# Substitutions in a minibinder designed against methylmalonyl-CoA epimerase

The target was methylmalonyl-CoA epimerase, an enzyme that interconverts the two epimers of methylmalonyl-CoA. Its site combined loops, strands and helices, with both hydrophobic and charged side chains.

Target sequence: MILKIAHIGVAVKNVEEVEKLYSEVLGLPITGREVSRDNKVSFIPLGDTAIELLESVQPDGAIARHIEKRGEGIHHIALEVDNIESALEELKAKGVTLIDQKPRRGAHDSKIAFLHPKGTHGVLLELCESKKH

Starting 80-residue binder: GRLTMRSRLRELIKQADPNISDADAERLTNRVVEAYGGDEDEFNKLTVEDLRDQLEGFGSVHQFEPKEFDVLDKIVEALQ

Backbone model:
């Protein structure tokens, strides 16, 4: 069952520059910054969801490839689900094309999997199951 | 053999980069199967159109080395 929008991922060329727009112009807090092997990530909470600014560490990573083809902008919408294995099984049975057939590890020890935009009218959708405490 | 999608992918990799070593071609094949989900039996059920779509999708959300992306992009183009 889809519960909420977990976050919206936004592809940017430079997270520090775009942070200024969100913090100084829009008045939103930046509450976390992470640098993984693949991406620099900036977290901007909004209600029960967040905007994640994503800059590729490598010049040919997924975010960089997105920007090369489409420019800066929304990369994906992440949907929180209660059980990602069940959600993937149901979507596959309904004929939805998956990028990830099985969940993989995401941020904060979450489980994630992407749907293929061919079957979602061009929107890159991520399913995300947060770790329960 | 040549009857599985895994072996077809290995062949497509060598066609896209004729100078690729056997070791590197095998490594890239394994990385694609792993990105799919690691279930080789399910991977082998893919059609050629399915493989094209999967490789294109991997470019949006998975990280491969630059030379690996060059090869995978050529395969996607060849399968259009």
């Amino acid at each position: 069952m889809i519960l909420k929008i977990a976050h919206i991922g936004v592809a940017v060329k430079n997270v520090e520059e775009v942070e200024k727009l969100y913090s100084e112009v829009l008045g939103l807090p930046i509450t976390g910054r992470e640098v993984s092997r693949d991406n620099k990530v900036s977290f901007i909470p909004l209600g029960d969801t967040a905007i994640e600014l994503l800059e590729s560490v490598q010049p040919d990573g997924a975010i960089a490839r997105h920007i090369e083809k489409r420019g800066e902008g929304i990369h994906h919408i992440a949907l929180e689900v209660d059980n990602i294995e069940s959600a993937l099984e149901e979507l596959k049975a309904k004929g939805v094309t998956l990028i990830d057939q099985k969940p993989r590890r995401g941020a904060h020890d979450s489980k994630i999997a992407f749907l293929h935009p061919k079957g979602t009218h061009g929107v890159l959708l991520e399913l995300c199951e947060s770790k329960k405490h | 053999g040549r009857l599985t999608m895994r072996s077809r992918l290995r062949e497509l990799i060598k066609q896209a980069d004729p100078n690729i070593s056997d070791a590197d071609a095998e490594r890239l094949t394994n990385r694609v199967v792993e990105a799919y989900g690691g279930d080789e039996d399910e991977f082998n059920k893919l059609t050629v159109e399915d493989l094209r779509d999967q490789l294109e999708g991997f470019g949006s959300v998975h990280q491969f080395e630059p030379k690996e992306f060059d090869v995978l992009d050529k395969i996607v183009e060849a399968l259009q």

The starting binder met the site largely through its fourth helix, the following loop and its fifth helix. Each variant was compared with the parent sequence, the best design up to that point, and every substitution was in the binder. All structures and binding effects were computed, and confirming them would take experiments.

## E49D

E49D left predicted binding essentially unchanged and was not retained. Binder E49, in helix 4, had only grazed target K118, and the shorter aspartate made no steady contact, suggesting that this peripheral charge contributed little.

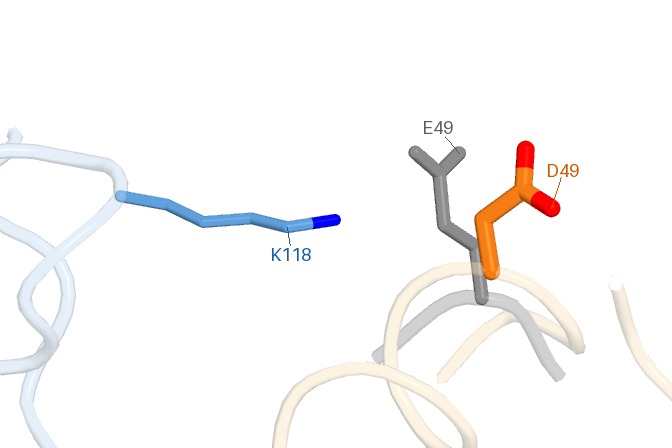
E49D near target K118, with the old side chain gray, the new one orange and target residues blue. In every panel, a dashed line is a polar contact in that particular model; only those that persist from model to model count as bonds in the text.

## V61T

V61T was predicted to strengthen binding and entered the parent sequence. At the end of helix 4, valine had packed against target I99, F114 and L124 while its backbone hydrogen-bonded to target R104. Threonine, similar in shape but more polar, kept everything except the I99 contact. No new hydrogen bond to the target appeared, so the contacts did not explain the gain.

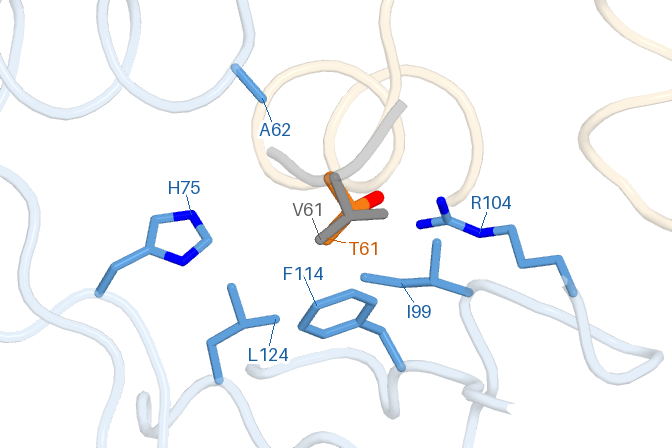
V61T among target I99, R104, F114 and L124.

## S60M and Q63N

With S60M and Q63N, the modelled interaction became stronger, and both were carried forward. Methionine kept the serine's backbone hydrogen bond to target H75 and added packing against target P117. In the adjacent binder loop, glutamine had rested against target D38 and G61. The shorter asparagine gave up G61 but hydrogen-bonded to D38 and to the backbone of target A62. Either the added nonpolar contact or the better-placed amide could have been responsible.

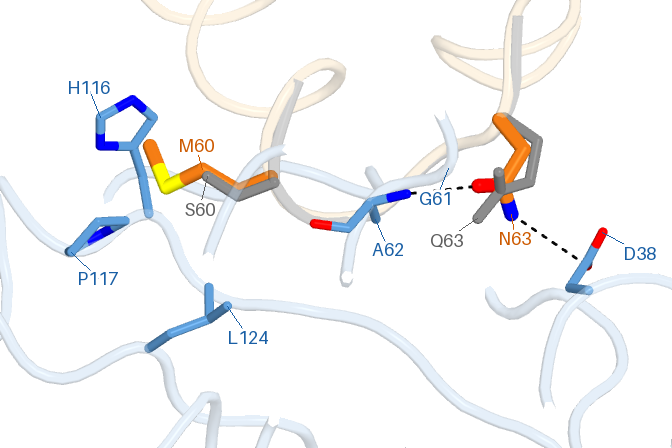
S60M and Q63N with target D38, G61, A62 and P117.

## Y36F, F58H and D73E

Together, Y36F, F58H and D73E were predicted to weaken binding, so the parent sequence stood. In helix 2, F36 still packed against target Q101 and added a backbone hydrogen bond to it. In helix 4, H58 largely lost the phenylalanine's packing on target I99, a hydrophobic partner less suited to a polar ring. In helix 5, E73 formed a salt bridge with target K69 in place of target R65. The last two changes were plausible, but unseparated, causes.

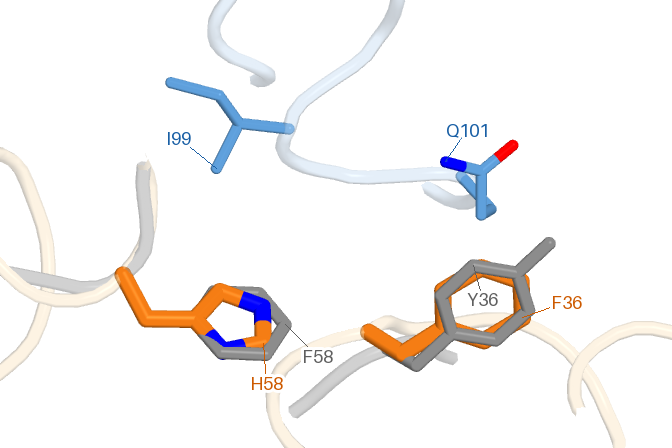
Y36F and F58H beside target Q101 and I99.

## G37D, M60V and E65Y

The combination of G37D, M60V and E65Y was predicted to destabilize the complex severely and was dropped. Aspartate turned a marginal loop contact into a salt bridge with target K102 and packing on Q101 and K102, while Y65 lost the glutamate's faint contact with target D60. Valine kept the backbone bond to target H75 but no longer reached P117. That loss, or the removal of a flexible glycine, may have outweighed the new ion pair.

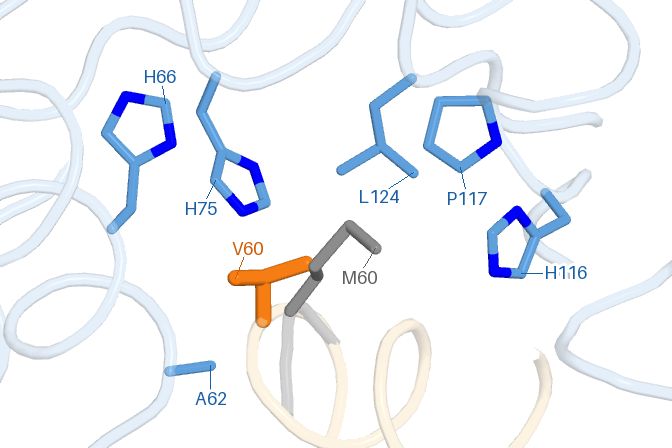
M60V near target H75, P117 and L124.

## A35P, Y36F and T61R

The variant carrying A35P, Y36F and T61R was far inferior by the score and was discarded. It could not be placed on the target reliably, so its contacts were unknown. Proline might have distorted helix 2 where alanine had brushed target D100, next to binder Y36 and its contact with target Q101. Arginine might also have been too large for the threonine's place against target F114 and L124.

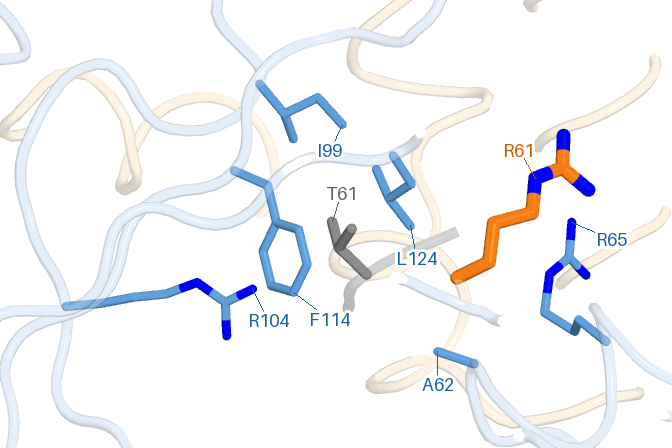
T61R laid onto the parent's pose, with target I99, R104, F114 and L124.

## M5A, D70K and Q80N

M5A, D70K and Q80N were jointly predicted to stabilize the complex, and all three joined the parent sequence. These positions, in helix 1, helix 5 and the C-terminal tail, made no steady target contact before or after. Elsewhere, binder N63 gained packing against target G61. An indirect effect on the binder's fold or pose was possible, but the contacts offered little explanation.

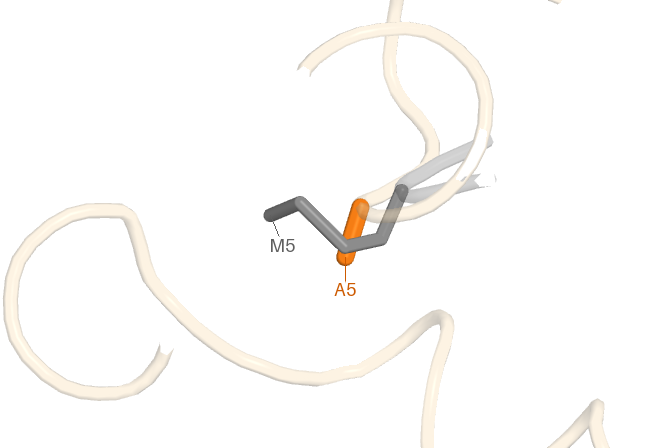
M5A, with no target residue close enough to be drawn.

## T61W and F69K

The modelled interaction became much weaker with T61W and F69K, and neither was kept. Tryptophan packed against target L54, H75, H76 and F114 but lost the threonine's L124 contact and backbone bond to R104. In helix 5, lysine gave up the phenylalanine's packing on target R65 and only skimmed target D60 and G61. Binder E56 and M60 gained contacts, but binder N63 lost those with target G61 and A62, suggesting that the bulky indole may have displaced the neighboring loop.

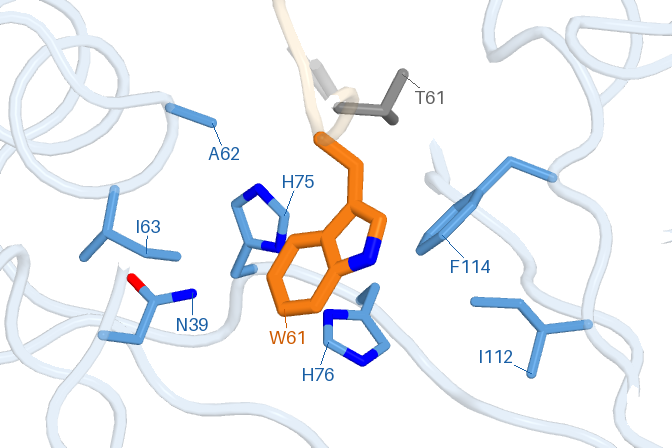
T61W among target H75, H76 and F114.

## E42R

E42R was predicted to weaken binding and was not adopted. The glutamate in helix 3 had formed a salt bridge with target K92, whereas arginine put a positive charge beside that lysine. Replacing attraction with repulsion probably explained the result, despite a new hydrogen bond from binder E56 to target H116.

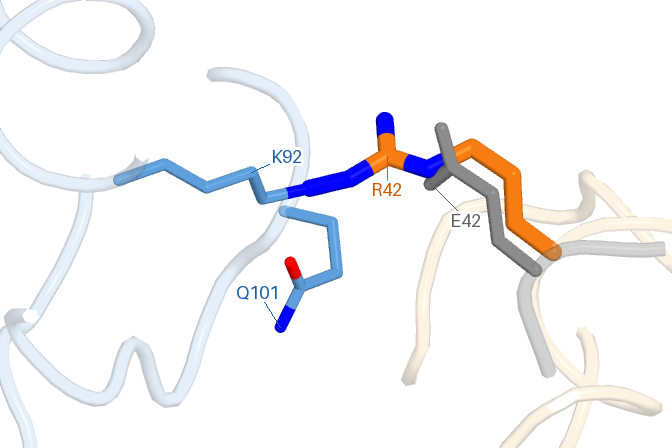
E42R near target K92 and Q101.

## G1S

G1S made no appreciable difference to the modelled interaction, and the parent sequence was kept. Neither residue at the binder's N terminus made steady contact with the target.

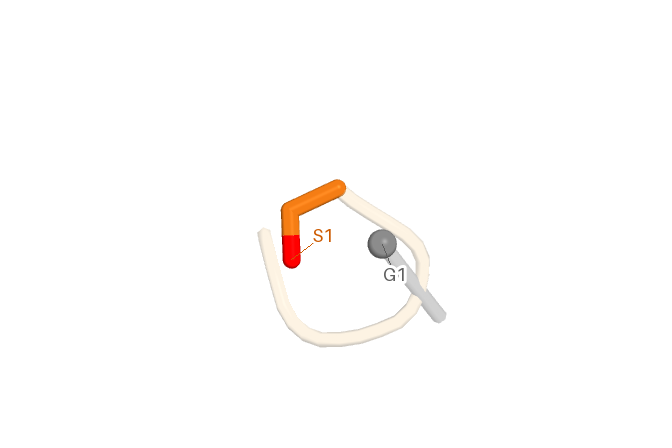
G1S, with no target residue within drawing range.

## Q54F, M60I and D73S

A large loss of predicted binding followed Q54F, M60I and D73S, which were set aside. In helix 4, F54 traded a hydrogen bond to the backbone of target I99 for packing on that residue, while binder F58 lost its own I99 contact. Serine removed the salt bridge to target R65. Isoleucine, like valine earlier, kept the backbone bond to target H75 but missed P117. This hinted that methionine's unbranched reach mattered, although neither replacement was tested alone.

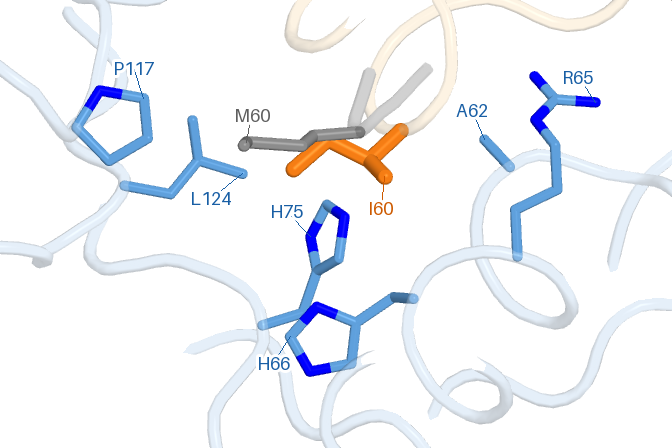
M60I near target H75, P117 and L124.

## D53P and E56N

D53P and E56N, both in helix 4, were predicted to weaken binding greatly and were not carried forward. Proline retained the backbone hydrogen bond to target H116 but lost the aspartate's packing and salt bridge with target K118. Asparagine hydrogen-bonded to H116, which glutamate had scarcely contacted, while binder Y36 lost its backbone bond to target Q101. The missing ion pair and proline's strain on the helix were likely contributors.

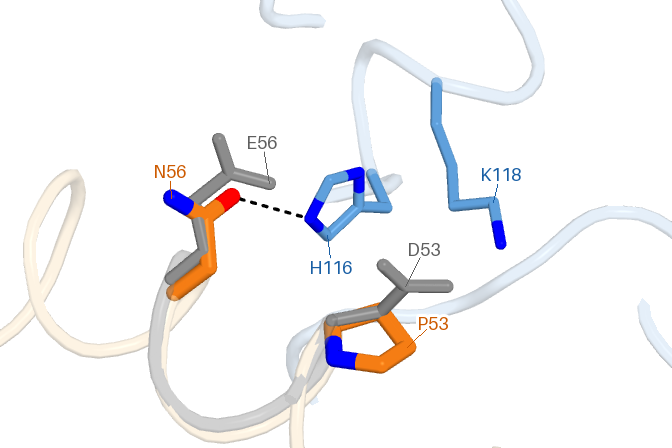
D53P and E56N beside target H116 and K118.

## E56M and G57E

With E56M and G57E, the design was inferior by the score, and the parent sequence remained. Methionine lost the glutamate's slight contact with target H116. Where glycine had lain lightly against target I99 and H116, E57 packed on both and on P117, and formed a salt bridge with target R70. The added bulk apparently rearranged its neighbors: binder M60 moved from target P117 to H66 and R70, binder D53 stopped packing on target K118, and binder N63 lost its hydrogen bond to target D38.

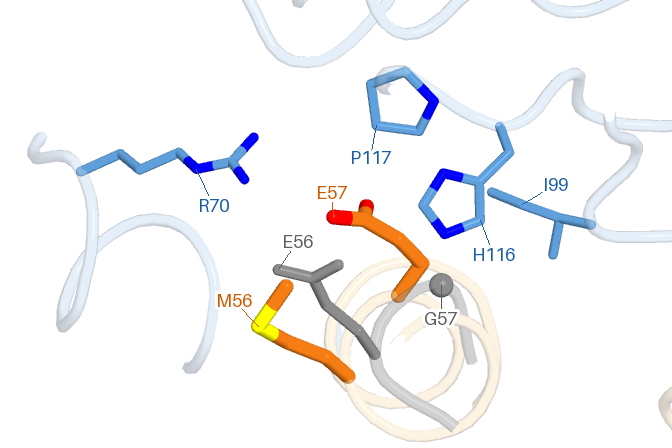
E56M and G57E with target R70, I99, H116 and P117.

## G59R, F69Y and D73E

G59R, F69Y and D73E were predicted to destabilize the complex and were dropped. Arginine in helix 4 lost the glycine's backbone hydrogen bond to target R65 and brought a like charge near target K69. Tyrosine preserved the ring packing on R65, but E73 again lacked the aspartate's salt bridge to it. Binder N63 also lost contacts. A less favorable fit to this basic patch was a plausible cause.

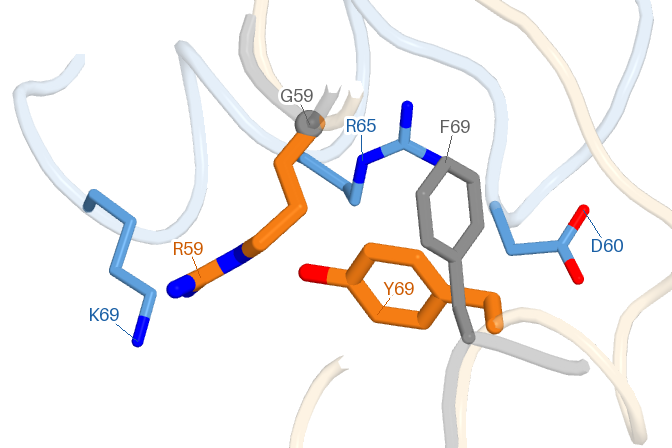
G59R and F69Y near target D60, R65 and K69.

## Y36L and D53H

Y36L and D53H made the modelled interaction far weaker, and the parent sequence was retained. Leucine lost the tyrosine's backbone hydrogen bond and most of its packing with target Q101. Histidine lay against target T97, abandoning the aspartate's contacts with H116 and K118. Both replacements of binder D53 had thus removed its salt bridge and fared very poorly, though each came with another substitution.

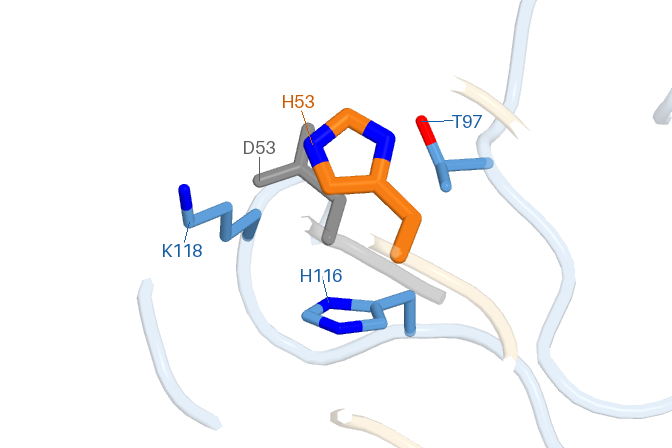
D53H with target T97, H116 and K118.

## G37Y

G37Y was predicted to weaken binding and was not kept. Tyrosine packed against target K102 and R104, where glycine had only grazed Q101 and K102. Binder Q54 and E56 gained hydrogen bonds, but binder Y36 lost its backbone bond to target Q101. Since the variant containing G37D also fared poorly, this loop may have needed glycine's conformational freedom.

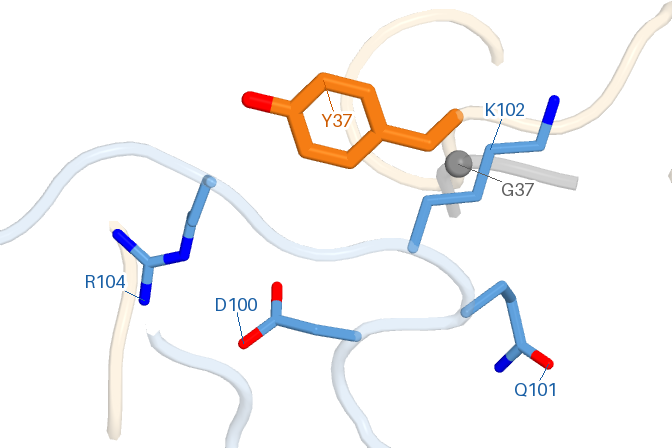
G37Y beside target Q101, K102 and R104.

## Final design and preferences of the site

The best design carried M5A, S60M, V61T, Q63N, D70K and Q80N. It was predicted to bind far more strongly than the starting binder, with a confidently modelled interface.

Final sequence: GRLTARSRLRELIKQADPNISDADAERLTNRVVEAYGGDEDEFNKLTVEDLRDQLEGFGMTHNFEPKEFKVLDKIVEALN

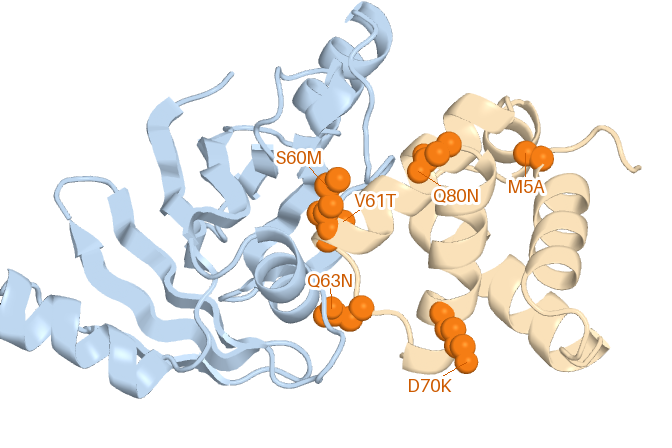
The final complex, with the target pale blue, the binder pale orange and side chains that differ from the start as orange spheres.

At the center of the interface, the predictions favored a long, flexible side chain at binder position 60 to reach target P117, a compact threonine at 61 against target F114 and L124, and a short amide at 63 to hydrogen-bond with target D38 and A62. Around these, they favored acidic binder residues E42, D53 and D73 opposite target K92, K118 and R65, and aromatic rings at binder positions 36, 58 and 69 against target Q101, I99 and R65. Binder Q54 and H62 supplied further hydrogen bonds to target I99 and D100.

The predictions disfavored bulk at binder position 61, β-branched residues at 60, prolines in the contacting helices, positive charge facing target lysines, and replacement of binder G37, G57 or G59. Only the preferences at positions 37 and 42, and for threonine over valine at 61, rested on single substitutions. The rest were inferred from contacts and combined changes, in which new contacts often came at the expense of existing ones.